# A nanobody against a bacterial HMA domain-containing protein

Our target is a bacterial HMA domain-containing protein: MDENCHIEPAQKNATVEERQTMDTVVLTVWGMGCPNCAARVRNSLLSLYGVIEAYVDHVFGMAQVVFNPELATVEALLLAVARAGNDGRHEYGAQLLR

Our starting nanobody, numbered sequentially along its chain: QVQLVESGGGSVQPGGSLRLSCVVSGYSVSTYNTGWFRQVPGKGLEWVSGIDGSNGNAYYADSVKGRFTISQDNAKNTVYLQMNSLKPEDTAMYYCAARDRRLPPRLENLYWGKGTQVTVSS

This is the structural model for those sequences.
């Protein structure tokens, strides 16, 4: 109940190395029921080295991720989504849409 | 069977407007979440906007906020994307996609239209 009140949005300043090569993917993301879930998933994605930007929408169930594919793989992005649920109360999953 | 049909694409000059339609059959738009996506040939898919079919709440990518408006007409079973102040970088094939709100957003639960082309050039 109170766990859903607020998740602080992470801020990230991508490094010069991260910005050298950029790609964008869209993932379908399930298990998100509220905006705080979207923030958890977004923060986890941004914590991954190589991720430059992330936008997460819990209503449609998607994440758009800008990343350096030489530093982070799509598999790493999917694992980052799953890790956002390691609080024992949420289970998130993702698939590459494109 | 479920079908989504986009229409309303075309060519306009920068600063112009277009209204896309996504007419659906096989379900009620009020029970689905619908999104608009776009793709430039040779580039990845980009999410544009989404709407919660149950309450009409709308969501937008930063690149289109203030210029695009998504809306839904339950009586016509149609989702619209009003695109104003169009820029050359908005040129793309636009797709609508939808998912039953009760199902997880997995690939097998998504339905897609065939797309409608939007071209913004002088």
């Amino acid at each position: 109940m109170d766990e859903n009140c607020h998740i602080e949005p992470a801020q990230k300043n991508a490094t010069v190395e991260e910005r050298q090569t950029m790609d964008t993917v869209v993932l379908t993301v399930w298990g998100m029921g509220c905006p705080n879930c979207a923030a958890r998933v977004r923060n986890s994605l941004l914590s991954l080295y190589g991720v430059i930007e992330a936008y997460v929408d819990h209503v449609f169930g998607m994440a758009q991720v800008v990343f350096n594919p030489e530093l982070a793989t799509v598999e790493a992005l999917l694992l980052a989504v799953a890790r956002a649920g390691n609080d024992g109360r949420h289970e998130y999953g993702a698939q590459l849409l494109r | 069977q479920v079908q989504l049909v986009e229409s309303g694409g075309g060519s306009v000059q920068p600063g112009g407007s277009l209204r896309l339609s996504c007419v659906v059959s096989g379900y009620s738009v009020s029970t689905y979440n619908t999104g608009w996506f776009r793709q430039v040939p040779g580039k990845g898919l980009e999410w544009v906007s989404g709407i919660d079919g149950s309450n009409g709440n709308a969501y937008y990518a930063d690149s289109v906020k203030g210029r695009f408006t998504i809306s839904q007409d339950n009586a016509k079973n149609t989702v619209y994307l009003q695109m104003n102040s169009l820029k050359p970088e908005d040129t793309a094939m636009y797709y609508c996609a939808a998912r039953d709100r009760r199902l997880p957003p997995r690939l097998e639960n998504l339905y897609w239209g065939k797309g409608t082309q939007v071209t913004v050039s002088s």

Every structure and binding effect here is a model prediction, and experiments might tell a different story.

## CDR3 and its surroundings

We begin with a mutant that combines D52→Y in CDR2 with P104→V and R106→Y in CDR3. It is predicted to bind far worse than the parent, meaning the best design so far, here the starting nanobody. In the parent, binder R106 rests against target W30, P104 grazes that same tryptophan, and D52 grazes target V59. The mutant cannot be placed on the target with confidence, so we have no new contacts to read and cannot single out a culprit.

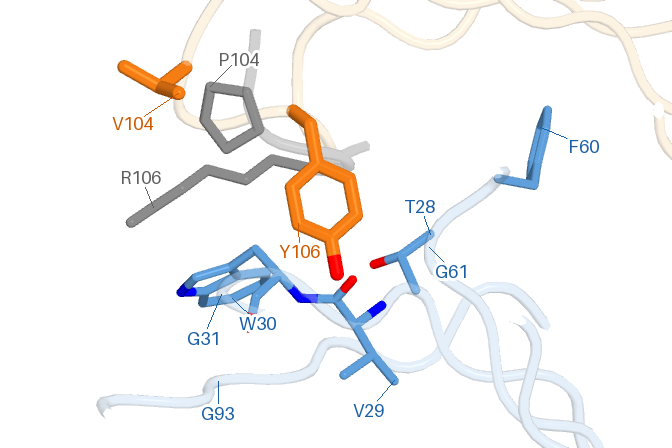
R106→Y and P104→V near target W30, with the mutant laid onto the parent's pose, old side chains in gray, new ones in orange and target residues in blue. Throughout, dashed lines are the polar contacts of just the one model drawn; the text goes by what most predictions agree on, which may be fewer bonds.

Now take A97→L, at the base of CDR3. This mutant is predicted to bind better. The alanine only brushes target F60, whereas the leucine reaches the target's own L97, in a loop at the end of that chain. Binder framework residues Y95 and W112 also pick up target R98, the tyrosine with a hydrogen bond. Plausibly, the longer side chain fills out a hydrophobic patch. This becomes the parent.

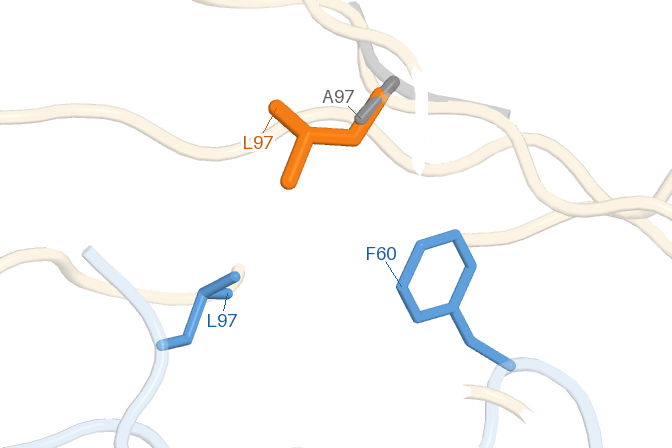
A97→L in the binder, shown with target F60 and L97.

With Y59→I in CDR2, plus L107→I and L110→V in CDR3, the nanobody is predicted to bind better. Binder Y59 hardly reaches target V59, but the isoleucine settles against target D57 and F60. I107 does what the leucine did, making a backbone hydrogen bond to target Q95 and leaning on Q95 and L97. V110 gives up the leucine's contact with target F60 and only skims T28 and L97.

Elsewhere, binder N33 gains contact with target F60, while D52 slips off V59 and R99 stops lying against F60. The new fit at binder position 59 is a tempting explanation, though the substitutions arrive together. We carry all three forward.

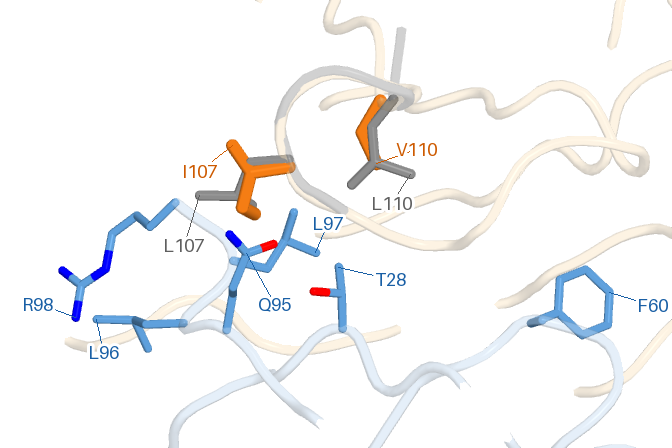
L107→I and L110→V, shown with target T28, F60, Q95 and L97.

What about P104→V on its own? The prediction is that it binds worse. The proline has no lasting contact in this parent, while the valine lies against target W30, and binder R99 and V110 gain contacts with target F60 and L97, respectively. So the contacts do not explain the loss. Proline restricts the backbone, and I suspect it helps hold CDR3 in shape. We keep it.

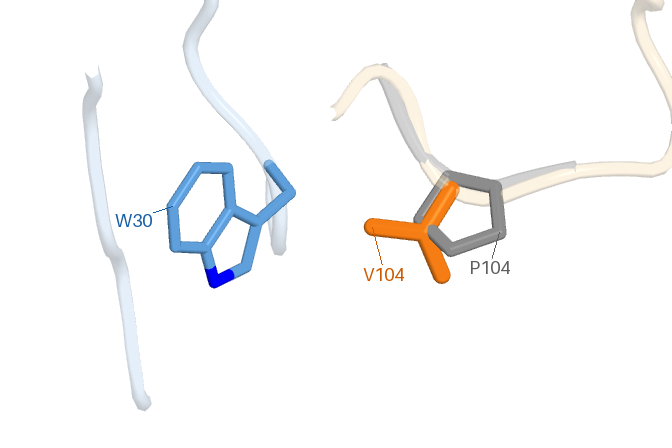
P104→V beside target W30.

The pair D52→A and I107→V is predicted to bind worse as well. Binder position 52 is at the margin before and after, with the alanine just grazing target F60. V107 keeps the backbone hydrogen bond and the contacts with target Q95 and L97, and binder V110 gains contact with that leucine. A smaller valine may fill the space less well, but the contacts show no clear cause, and the parent stays.

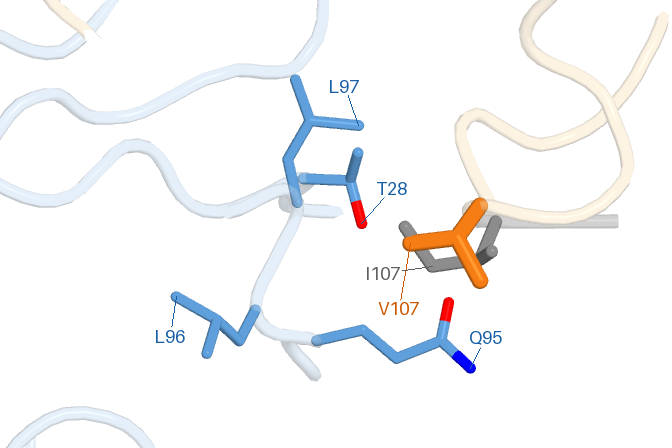
I107→V next to target Q95 and L97.

Next come R101→N, P104→T and I107→T, all in CDR3, and the mutant is predicted to bind far worse. Binder position 101 stays clear of the target, and T104 touches target W30, much as the valine did. T107 keeps the backbone bond to target Q95 and adds a hydrogen bond to the backbone of L96, but it no longer nestles against Q95 and L97.

Threonine is branched like isoleucine, yet smaller and polar, so it may be a poor neighbor for the target's leucine. Losing the proline could contribute too. We leave this mutant behind.

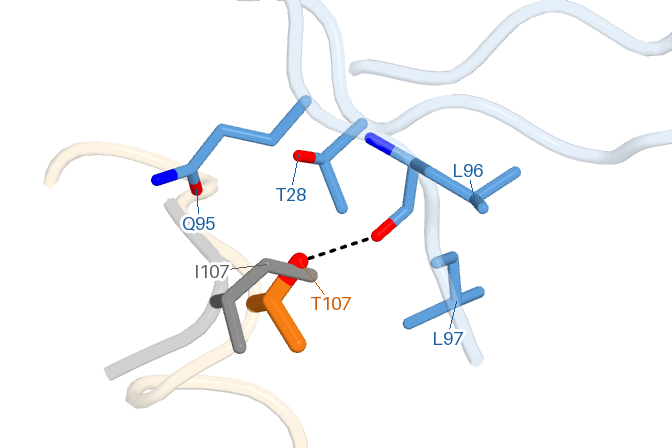
I107→T with target Q95, L96 and L97.

Combine R99→V with P105→R, and the nanobody is predicted to bind far worse than the parent. Binder R99 hydrogen-bonds to the backbone of target V59 and F60, which valine's side chain cannot do; it simply touches F60. Binder P105 sits against target W30 and G61, with a backbone hydrogen bond to T28.

R105 keeps that bond and the G61 contact, touches F60, and even takes over the bonds to the V59 and F60 backbone. But it leaves W30. Apparently, supplying those bonds from another position does not make up for what is lost, and we keep both original residues.

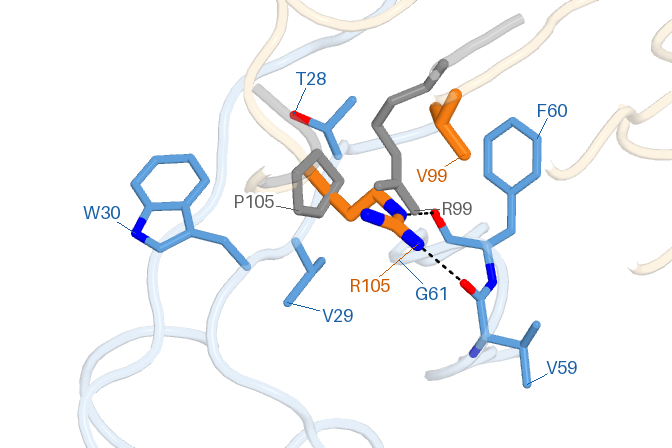
P105→R and R99→V among target T28, W30, V59, F60 and G61.

A mutant carrying D52→E, R101→I and E108→L is also predicted to bind far worse. These are peripheral positions in the parent: binder D52 brushes target V59 and F60, E108 brushes target Q95, and R101 has no stable partner. The mutant has no reliable placement on the target, and those faint contacts do not tell us why. The parent is unchanged.

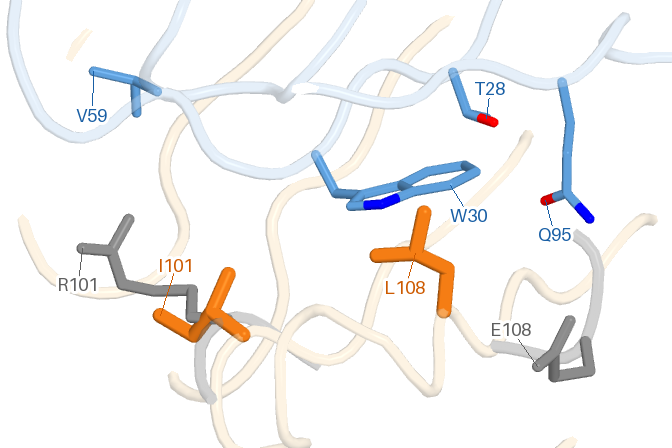
E108→L and R101→I, with the mutant laid onto the parent's pose near target T28, W30, V59 and Q95.

## Around the target's V59–F60 loop

Let's turn to CDR1, where N33→Y is predicted to bind better. The asparagine touches target F60 and hydrogen-bonds to the backbone of V59. The tyrosine lies against both residues, although that bond disappears, as does the one from binder R99 to V59. Notice the trade: fewer hydrogen bonds, but a broad ring covering two hydrophobic side chains, which is probably the source of the gain. Y33 goes into the parent.

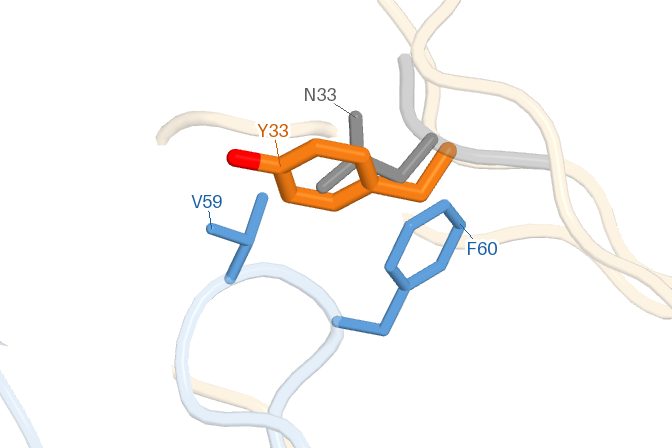
N33→Y against target V59 and F60.

Trimming the arginine with R99→A gives a mutant that is predicted to bind worse. In this parent, binder R99 still hydrogen-bonds to the backbone of target F60, and the alanine makes no dependable contact. This substitution comes alone, so we have direct support for the arginine, presumably because it is long enough to deliver a donor to that backbone. It stays.

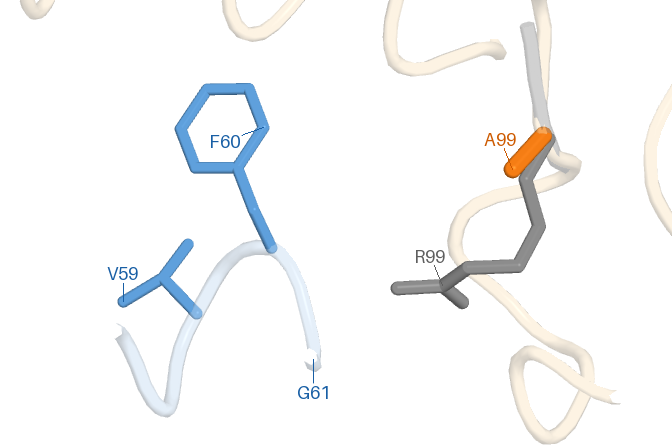
R99→A near target V59, F60 and G61.

Now put Y33→D together with I59→Y. The result is predicted to bind far worse. Binder D33 still touches target F60 but loses V59, and binder Y59 has none of the isoleucine's steady hold on target D57 and F60. Binder R99 regains its bond to V59 and its contact with F60, while F37 loses target L97. A small charged residue seems a poor cover for this hydrophobic loop, but either substitution could be responsible, and we take neither.

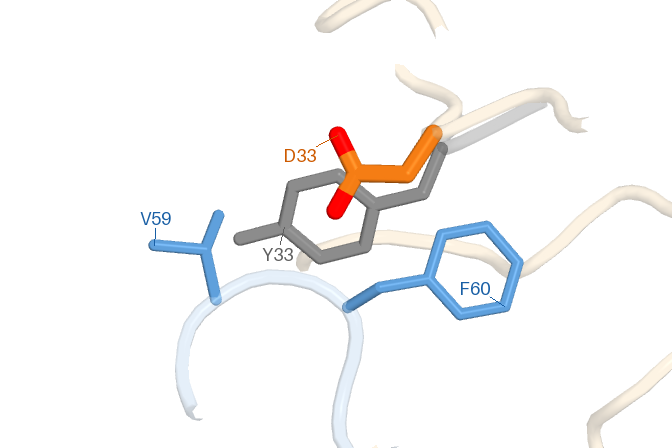
Y33→D beside target V59 and F60.

## The CDR loops across the target's strands and loops

The single substitution P105→L is predicted to bind far worse. Binder P105 fits against target V29, W30 and G61 while its backbone bonds to T28. With leucine, the complex has no trustworthy pose. Being hydrophobic is evidently not enough here. Recall that arginine at this position also belonged to a much poorer mutant; both results suggest that the proline's compact ring and constrained backbone matter, and we retain it.

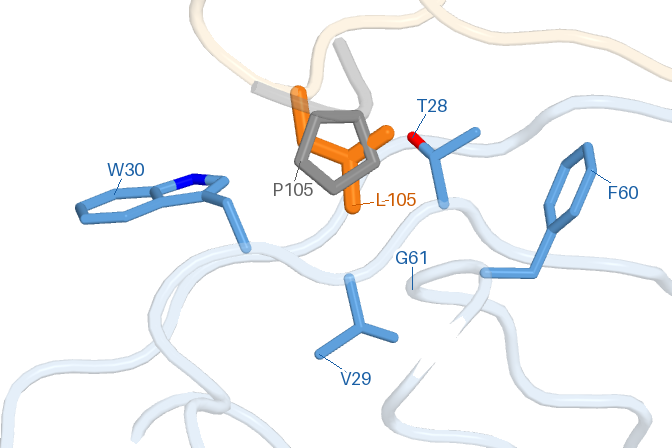
P105→L with target T28, V29, W30, F60 and G61.

For I59→Y paired with L103→S, the mutant is again predicted to bind far worse. Binder Y59 touches target F60 this time, but misses D57. Binder position 103 has no regular contact as leucine or serine, and Q39 gains a hydrogen bond to target R98. The pattern across our mutants hints that isoleucine fits position 59 better than tyrosine, although S103 might be altering the shape of CDR3. The parent stands.

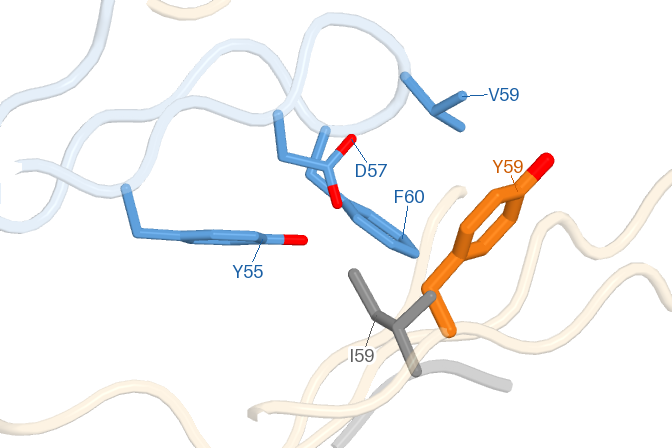
I59→Y in the binder, near target Y55, D57, V59 and F60.

Removing just a hydroxyl, with Y33→F, gives a mutant predicted to bind about the same. Both rings lie against target V59 and F60, which suggests that the ring is doing the work. With nothing gained, the parent keeps its tyrosine.

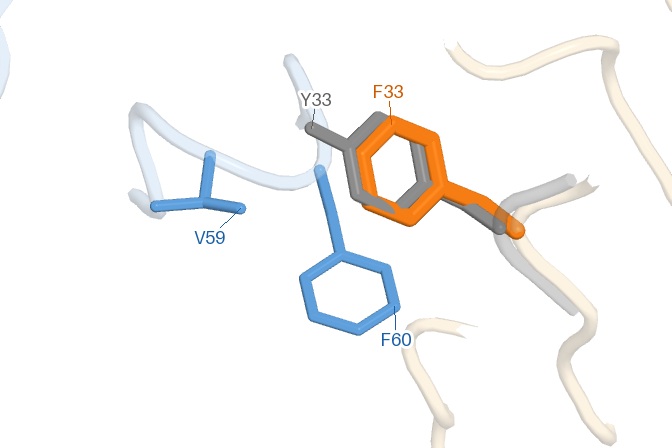
Y33→F against target V59 and F60.

Then we have I59→Q, L97→F and I107→Y in the binder, a combination predicted to bind far worse. Q59 loses target F60 and only skims D57. Binder F97 meets target F60 instead of target L97. Y107 touches target L97, but loses Q95, backbone hydrogen bond included.

The framework is affected too: binder G44 loses its backbone bond to target D23, and L45 comes away from target L97. The larger rings may be pushing the nanobody out of position, though we cannot separate their effects from the glutamine's. None of these substitutions is kept.

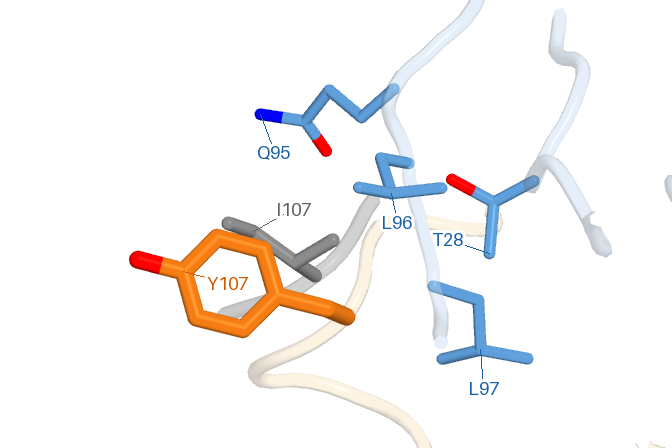
I107→Y with target T28, Q95, L96 and L97.

With L97→A and R101→I, both in CDR3, the mutant is predicted to bind better. The alanine gives up the contact with target L97, and binder position 101 has no consistent contact before or after. What appears is a hydrogen bond from binder Y33 to the backbone of target V59.

The contacts hardly explain this gain. Leucine at binder position 97 helped in an earlier parent, and I101 was part of a much poorer mutant, so the effects may depend on the surrounding sequence. We adopt both substitutions without crediting either alone.

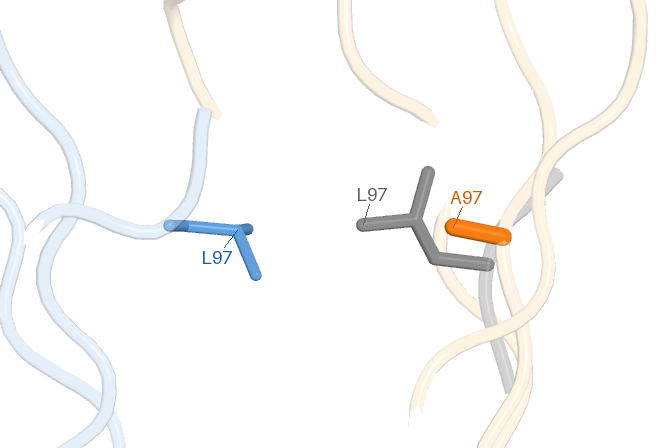
L97→A in the binder, opposite target L97.

In this new parent, Y33→F is predicted to bind about as well as before the substitution. Phenylalanine keeps the contacts with target V59 and F60 but cannot make the tyrosine's hydrogen bond to V59. That bond therefore seems to add little, and Y33 remains.

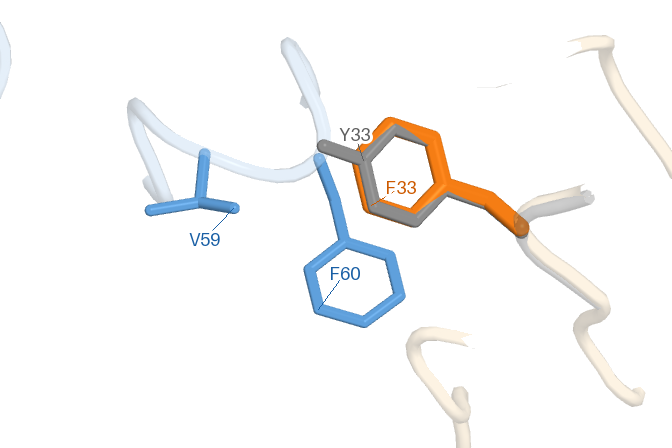
Y33→F with target V59 and F60.

## The interface as a whole

The best design overall carries N33→Y, Y59→I, R101→I, L107→I and L110→V, with binder position 97 back at alanine. It is predicted to bind far better than the starting nanobody, and its modelled interface is a confident one.

Here is its sequence: QVQLVESGGGSVQPGGSLRLSCVVSGYSVSTYYTGWFRQVPGKGLEWVSGIDGSNGNAIYADSVKGRFTISQDNAKNTVYLQMNSLKPEDTAMYYCAARDIRLPPRIENVYWGKGTQVTVSS

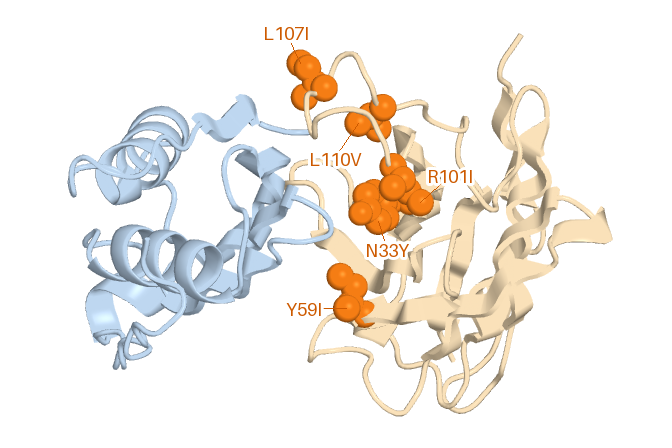
The final complex, with the target in pale blue, the binder in pale orange and side chains that differ from the start as orange spheres.

So what does this target want? At its V59–F60 loop, the predictions favor an aromatic ring at binder position 33, either tyrosine or phenylalanine, and an arginine at 99 to reach the backbone of F60. Isoleucine at binder position 59, against target D57 and F60, is the best-supported choice, though it is never tested alone.

Along the target's strands, they favor binder P105 against W30 and G61, its backbone bonded to T28, with P104 kept beside it. Binder R106 also rests on W30. At 107, they lean toward a medium-sized aliphatic residue such as isoleucine, touching target Q95 and L97 and keeping the backbone bond to Q95.

The binder's framework carries much of the rest, although no mutant tests it. F37, L45 and W112 join CDR3's V110 around target L97, Y95 and W112 meet target R98, W47 engages target Y55, M62 and Q64, and K43 and G44 bond to target M22 and D23.

The predictions argue against replacing either CDR3 proline or shortening R99 to alanine. More tentatively, since these changes come with others, they discourage aspartate at binder position 33, tyrosine or glutamine at 59, smaller, polar or aromatic residues at 107, and changes to D52. Above all, they favor a close hydrophobic fit and a preserved CDR3 shape over simply adding contacts.